The site considered here on the addiction module toxin RelE poses a problem of mixed chemistry. Its β-strands present isoleucine and leucine side chains among arginines and lysines, and an adjoining loop carries charges of both signs. A binder has to cover the greasy surface without stripping water from charged groups and leaving them unpaired.

The RelE sequence was: MRVIAKKTLRQFWERFPDAEDALKSWHAETEAAAWQTPAEVKAQFHSASIVKDSRVVFNICGNKYRLVVKISYKNGIVLIRFVGTHKEYDAVDVEVV

The starting binder was a nanobody of 119 residues: QVQLQESGGGLVQAGGSLRLSCAASGSTFNYEFMGWYRQAPGKEREFVAAIMSGGGTDYRDSVKGRFTISRDNAKNTVYLQMNSLKPEDTAVYYCAAAEDKDDELKVYWGQGTQVTVSS

Co-folded model of the target and the binder:
Amino acid sequence: MRVIAKKTLRQFWERFPDAEDALKSWHAETEAAAWQTPAEVKAQFHSASIVKDSRVVFNICGNKYRLVVKISYKNGIVLIRFVGTHKEYDAVDVEVV
Amino acid sequence: QVQLQESGGGLVQAGGSLRLSCAASGSTFNYEFMGWYRQAPGKEREFVAAIMSGGGTDYRDSVKGRFTISRDNAKNTVYLQMNSLKPEDTAVYYCAAAEDKDDELKVYWGQGTQVTVSS
């Protein structure tokens, strides 16, 4: 899968250094992945939440951070919509972010 | 219906420059990102650069510092300034636009423009 924009992940871990290794691991696994369905995402990331409108929520560093993406399975694209603390995530509408 | 039209490709010597343009037509322009992919013969299509609706940019590592993506929202056009071109940059360059539509991320592709870098 192609992650857009990985710079967003770097900007986040520059603010929250304890997220760096987890986000790099997530990026490497996602870039290497060839997901064709939401079920394949969930099989690889068991704690991920599948949300409508082609969105997926990942847990980063346990419950500490949230990463929200939108996926084009047909085109192999993972668009980063949100990355933040659990508190910041509670303030967003995941279905429209 | 959305249509993407690339222009600006051609033959250039190594170390030279080209500027690619991609104009979007046929609907209201409101994309999540626009960008460029490329495909060399016998290789998979690969990401080159993207510009987000908020202005953020992303680049393939091998083109950072040489290529610059920009966008003119008034003209619904994205540009790729390619400097210090190398023979390995030879490919068909495709414009892409991604729209958050109808409960999916919908991606539109241009027809491609050939870039050839001679040594």

Residues are numbered sequentially along each chain, not by an antibody convention, and every mutation is in the binder. All structures and binding outcomes were computed, and none has been checked by experiment.

The p.Asp58Ser variant was predicted to lose affinity relative to the starting design. Asp58, in the binder's CDR2, had formed a salt bridge with target Arg2, rested against target Ala5 and hydrogen-bonded to the backbone of target Lys6. With serine, the nanobody could not be placed reliably. Serine is shorter and uncharged, so the result suggested that the starting interface depended on those polar contacts.

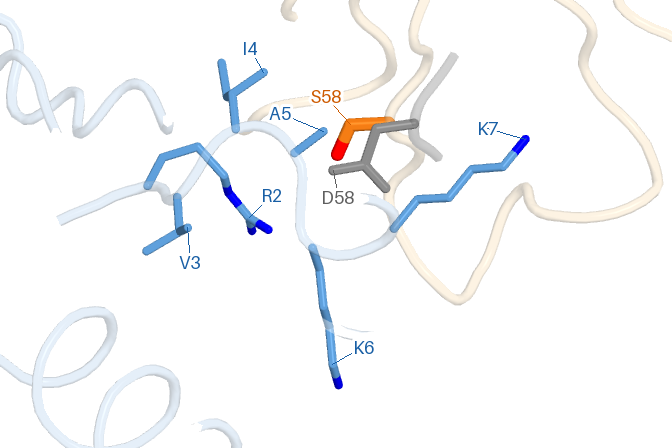
The p.Asp58Ser mutation near target Arg2, Ala5 and Lys6, with the old side chain in gray, the new one in orange and target residues in blue. The close-ups each come from a single predicted structure, whose polar contacts are dashed; the text goes by what most predictions agree on, which may be fewer bonds.

Following p.Asp58Tyr, the binder was expected to hold RelE less tightly than the starting design did. No trustworthy binding geometry emerged. Tyrosine can hydrogen-bond, but it offers no negative charge to target Arg2, and its extra surface apparently did not compensate.

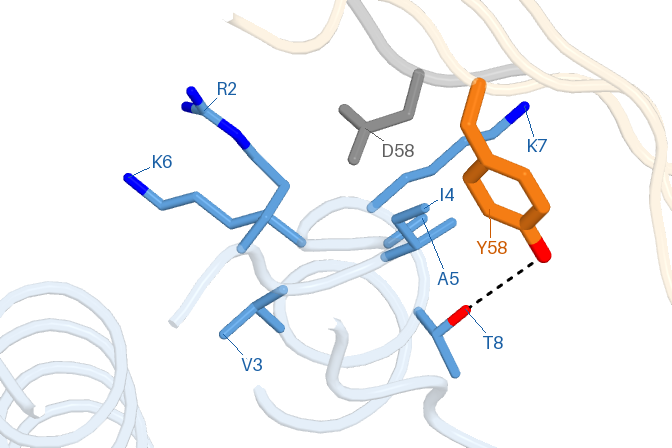
The p.Asp58Tyr mutation beside the target segment from Arg2 to Thr8.

With p.Asp58Ala on the binder, predicted binding was down against the start. This complex was also poorly defined. A methyl group can make neither the salt bridge nor the hydrogen bond, and since small, polar and aromatic replacements had all lost, the missing carboxylate was the likely common cause in this background.

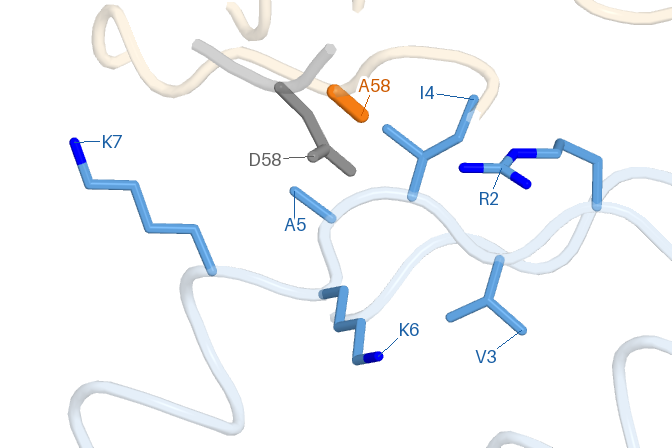
The p.Asp58Ala mutation beside the target segment from Arg2 to Lys7.

Against the starting design, p.Asp100Leu with p.Asp103Leu likely lost on computed binding. In CDR3, Asp100 had paired with target Arg55 and Lys70, while Asp103 had made a backbone hydrogen bond with target Ser54 but sat near the like charge of target Asp53. The leucines gave no dependable model of the complex. Any relief of repulsion was probably outweighed by losing the salt bridges, although the two effects were not separated.

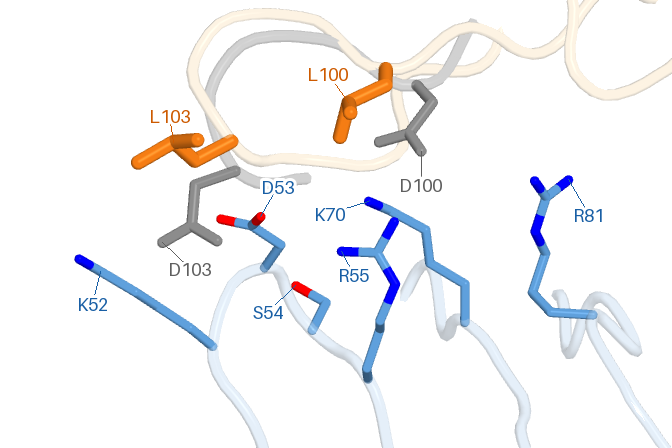
The p.Asp100Leu and p.Asp103Leu mutations with target Asp53, Ser54, Arg55 and Lys70.

When the binder took on p.Phe33Tyr, p.Asp58Tyr and p.Leu105Ile, its modelled engagement was impaired relative to the start. Phe33 in CDR1 had covered target Ile4, Ile77 and Leu79, and Leu105 in CDR3 had lain against target Lys70, Ser72 and Leu79. The new arrangement was too uncertain to read. Because p.Asp58Tyr had already lost alone, this candidate said little about the added hydroxyl at 33 or the altered branching at 105.

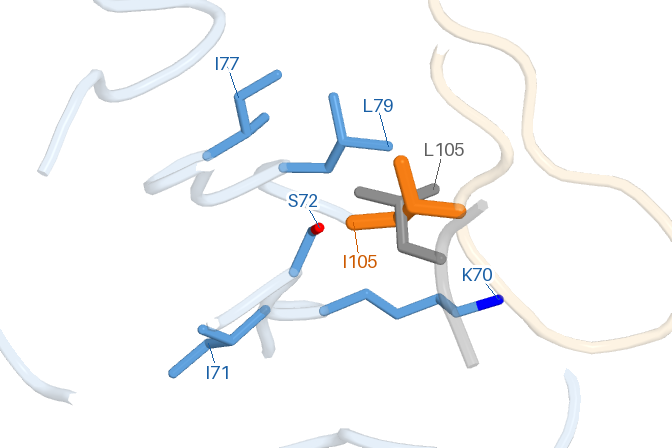
The p.Leu105Ile mutation among target Lys70, Ser72 and Leu79.

With p.Val107Leu, the modelled complex seemed about as tightly bound as the starting one. Leucine at this CDR3 position touched target Asn75 and Ile77, just as valine had. Elsewhere, binder Ala50 gained contact with target Ile4, but binder Leu105 left target Lys70 and framework Trp109 lost its hydrogen bond to target Asn75. It looked like an even trade, and the starting design was kept.

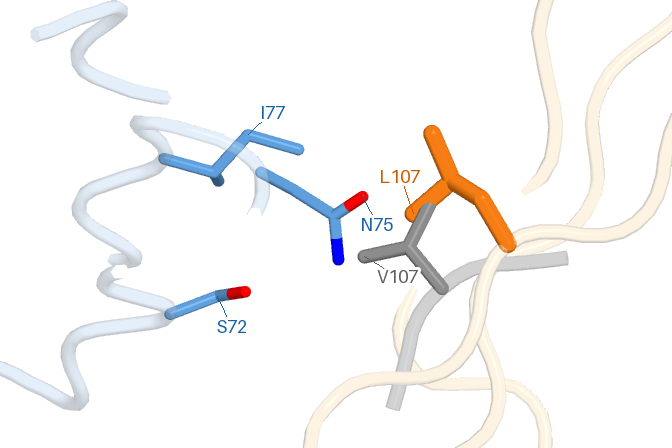
The p.Val107Leu mutation next to target Ser72, Asn75 and Ile77.

The variant carrying p.Asp103Tyr, p.Glu104Arg and p.Val107Phe gained predicted affinity and became the best design so far. Tyr103 removed a negative charge near target Asp53, leaned on target Lys52 and kept the backbone hydrogen bond with target Ser54. Arg104 gave up the glutamate's backbone hydrogen bond with target Lys70 and formed a salt bridge with Asp53. Phe107 reached target Ser72 as well as Asn75 and Ile77.

Further away, binder Glu32 gained a salt bridge to target Lys70 and packed against both that lysine and target Arg81. Binder Asp58 lost its contacts with target Ala5 and Lys6, and binder Asp100 its packing against Lys70. Turning repulsion into attraction at Asp53 was a plausible source of the gain, but no single mutation could be credited. All three were carried forward.

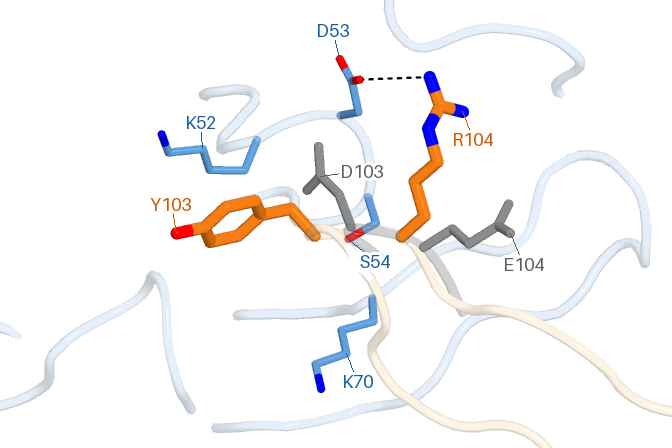
The p.Asp103Tyr and p.Glu104Arg mutations with target Lys52, Asp53, Ser54 and Lys70.

Following p.Ser53Pro, p.Tyr103Gly and p.Arg104Glu, the binder was predicted to bind less tightly than the best design so far. Binder position 53, in CDR2, made no consistent contact as either residue. Gly103 and Glu104 only grazed the target loop, giving up the packing on its Lys52 and the salt bridge to its Asp53. Binder Glu32 and Asp58 also lost packing against target Arg81 and Ile4, respectively. The CDR3 losses offered the simplest explanation, though proline could have acted through the backbone.

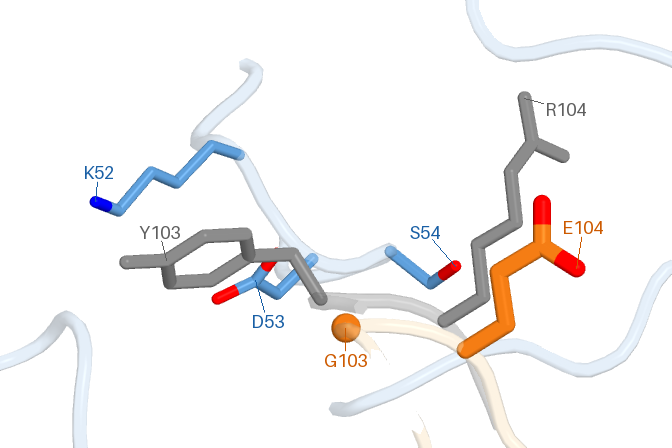
The p.Tyr103Gly and p.Arg104Glu mutations facing target Lys52, Asp53 and Ser54.

With p.Phe33Tyr, p.Tyr103Trp and p.Phe107Leu, computed binding was sharply down against the best design so far. The original rings had contacted target Ile4 and Leu79 from position 33, Lys52 from 103, and Ser72, Asn75 and Ile77 from 107. Their replacements yielded no credible placement. A hydroxyl on the hydrophobic patch, a bulkier indole or the loss of a flat ring might each have contributed.

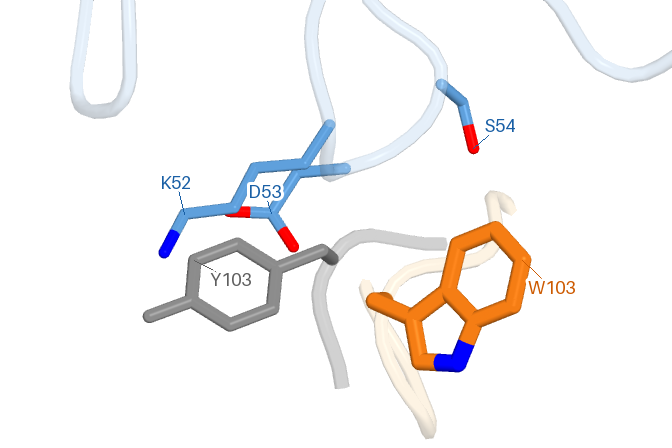
The p.Tyr103Trp mutation beside target Lys52, Asp53 and Ser54.

Against the best design so far, p.Phe33Met with p.Arg104Trp likely lost on predicted binding. Met33 still touched target Leu79 but no longer Ile4, and Trp104 merely brushed target Ser54 where arginine had paired with target Asp53. New packing of binder Ala50 on target Ile4 and binder Asp100 on target Lys70 apparently fell short of repaying those losses.

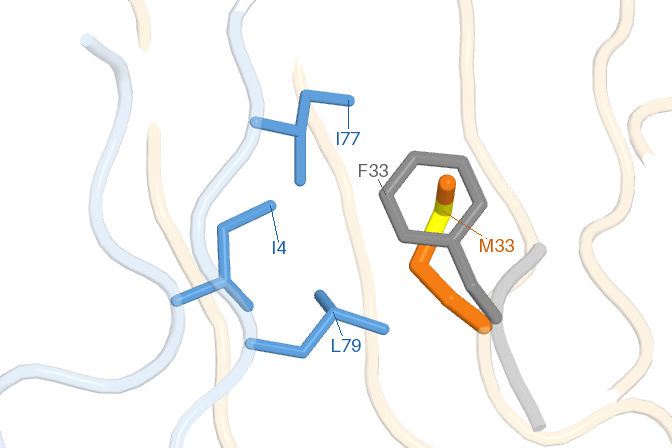
The p.Phe33Met mutation over target Ile4, Ile77 and Leu79.

When the binder took on p.Tyr59Glu and p.Phe107Lys, its expected engagement was severely impaired. Tyr59 in CDR2 had only skimmed target Arg2, whereas Phe107 had covered target Ser72, Asn75 and Ile77. The candidate had no well-defined bound position. Putting a charged amine by an isoleucine, on an already basic surface, was plausibly costly, but the glutamate may have shared the blame.

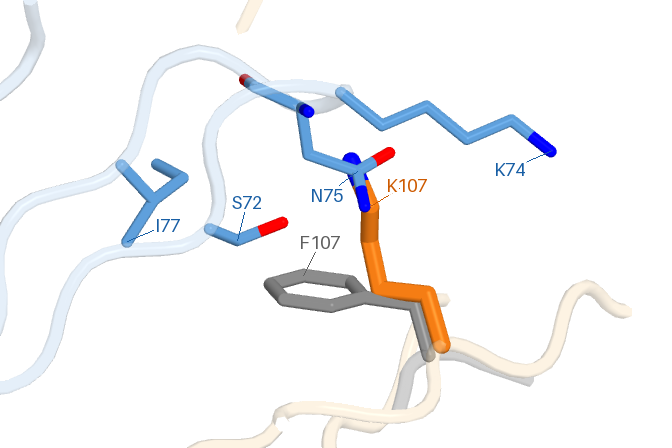
The p.Phe107Lys mutation, laid onto the earlier design's pose, near target Ser72, Lys74, Asn75 and Ile77.

With p.Ala50Trp and p.Thr57Met, the computed complex seemed far more loosely bound than the best design so far. These CDR2 residues had made only glancing contact with target Ile4 and Ala5, respectively, and the larger pair could not be modelled convincingly against RelE. Light contact need not mean spare room, and crowding was a reasonable guess here.

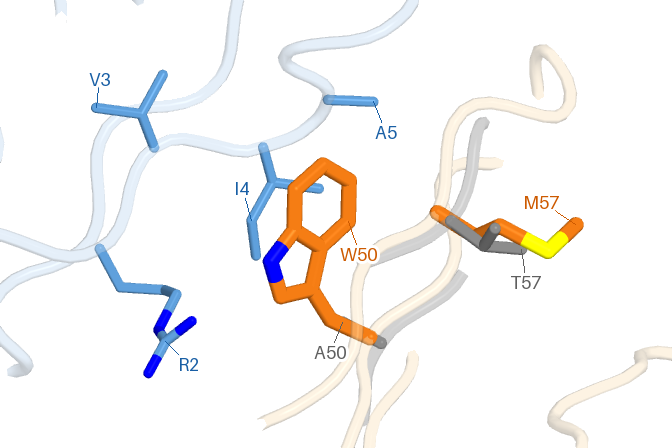
The p.Ala50Trp and p.Thr57Met mutations, laid onto the earlier design's pose, along target Arg2 to Ala5.

The variant combining p.Asp100Glu and p.Arg104Asp lost predicted affinity. Glu100 preserved the salt bridges to target Arg55 and Lys70. Asp104, however, could not pair with target Asp53 and scarcely reached target Ser54, while binder Glu32 lost its packing on target Leu79. The charge reversal at 104 was the more likely cause.

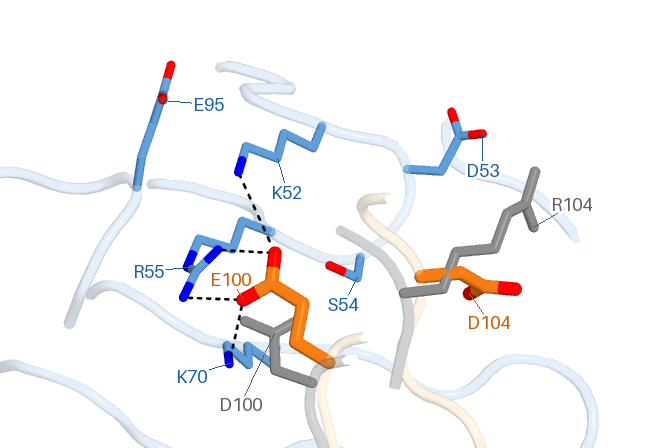
The p.Asp100Glu and p.Arg104Asp mutations with target Asp53, Ser54, Arg55 and Lys70.

Following p.Tyr59His and p.Asp100Tyr, the binder was expected to bind less tightly than the best design so far. His59 lost the faint contact with target Arg2. Tyr100 lay against target Arg55 and Lys70 but could not form the aspartate's salt bridges. Binder Leu105 picked up target Ile71, while binder Glu32 lost packing on target Leu79 and Arg81. As with leucine earlier, the result suggested that a neutral side chain at 100 was a poor substitute for an acid.

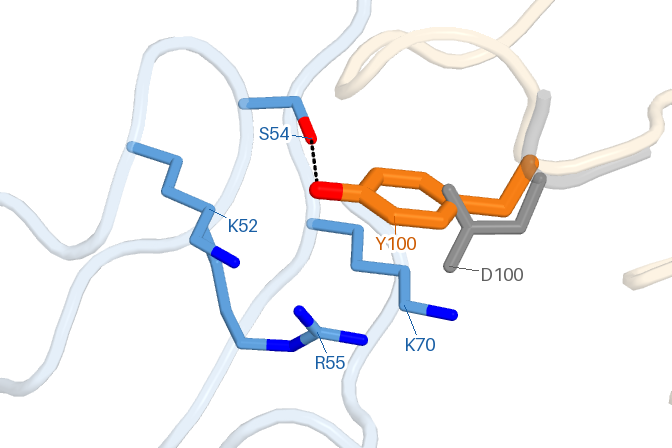
The p.Asp100Tyr mutation beside target Arg55 and Lys70.

With p.Asp100Glu alone, predicted binding was up, and this candidate became the best design so far. Glutamate paired with target Arg55 and Lys70 just as aspartate had, and binder Glu32 lost packing on target Arg81, so the contacts did not explain the gain. The extra methylene may have allowed a more relaxed geometry. The result also showed that p.Arg104Asp had been responsible for the loss when the two were combined.

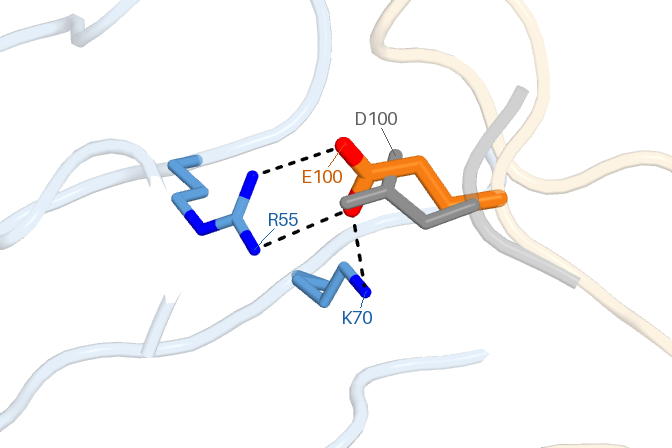
The p.Asp100Glu mutation with target Arg55 and Lys70.

Against that design, the combination of p.Gly56Tyr, p.Tyr59Gly and p.Arg104Gly likely lost heavily on computed binding. In CDR2, Gly56 and Tyr59 had lightly touched target Ala5 and Arg2, respectively, while Arg104 in CDR3 had both packed and paired with target Asp53. No reliable complex was obtained. Besides removing the salt bridge, exchanging glycines and large residues may have disturbed the loop conformations.

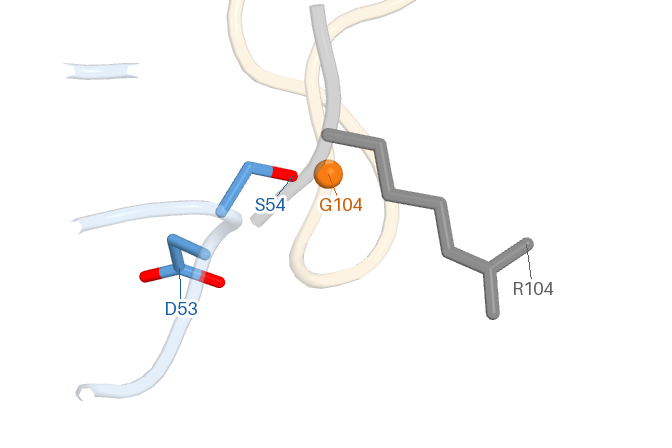
The p.Arg104Gly mutation near target Asp53 and Ser54.

When the binder took on p.Phe33Leu and p.Asp58Ser, its predicted engagement was enhanced over the best design so far, and both mutations were kept. Leu33 retained the phenylalanine's contacts with target Ile4 and Leu79. Ser58 gave up the salt bridge to target Arg2 but stayed against Ile4. Meanwhile, framework Phe47 reached target Ile77, and binder Tyr59 gained a backbone hydrogen bond with Arg2.

The same serine had lost in the starting design. Perhaps the remodelled CDR3 had made the Arg2 salt bridge dispensable, or the two smaller side chains let the surfaces settle together differently. Neither mutation was tested alone in this background.

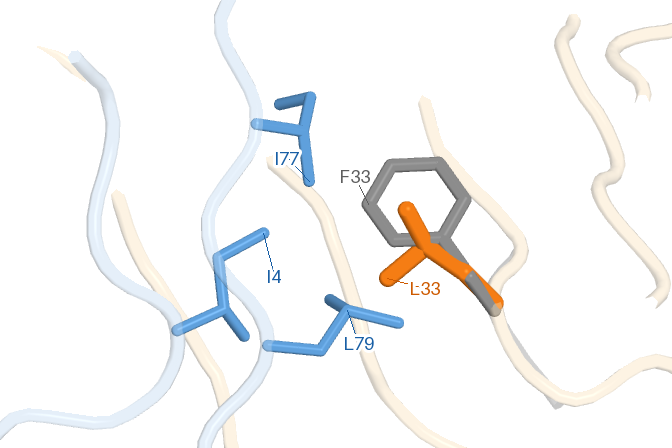
The p.Phe33Leu mutation over target Ile4, Ile77 and Leu79.

That candidate was the best overall, with a confidently modelled interface and far better predicted binding than the start. It carried p.Phe33Leu, p.Asp58Ser, p.Asp100Glu, p.Asp103Tyr, p.Glu104Arg and p.Val107Phe.

Its sequence was: QVQLQESGGGLVQAGGSLRLSCAASGSTFNYELMGWYRQAPGKEREFVAAIMSGGGTSYRDSVKGRFTISRDNAKNTVYLQMNSLKPEDTAVYYCAAAEEKDYRLKFYWGQGTQVTVSS

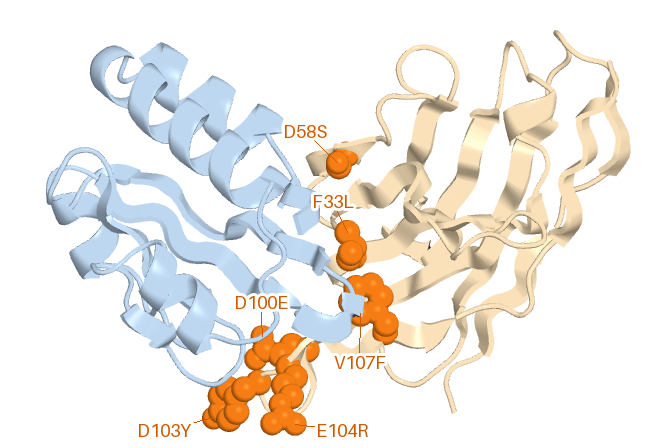
The final complex, with RelE in pale blue, the binder in pale orange and side chains that differ from the start as orange spheres.

The predictions favored a hydrophobic center with locally matched charges around it. Binder Leu33, Phe47, Met52, Leu105 and Phe107 together covered target Ile4, Ile77 and Leu79. Acids at binder positions 32 and 100 met target Arg55, Lys70 and Arg81, with glutamate preferred over aspartate at 100. The target loop was best served by binder Tyr103 against its Lys52 and Ser54, and by binder Arg104 opposite its Asp53. Position 58 depended on context, favoring aspartate at the start but accepting serine alongside Leu33 and the revised CDR3.

The clearest thing to avoid in these models was an acid in place of binder Arg104. The predictions also disfavored candidates with a neutral residue at binder position 100, lysine at 107, a replacement for Tyr59, or added bulk at 50, 56 and 57, although each of those changes was seen only together with other mutations.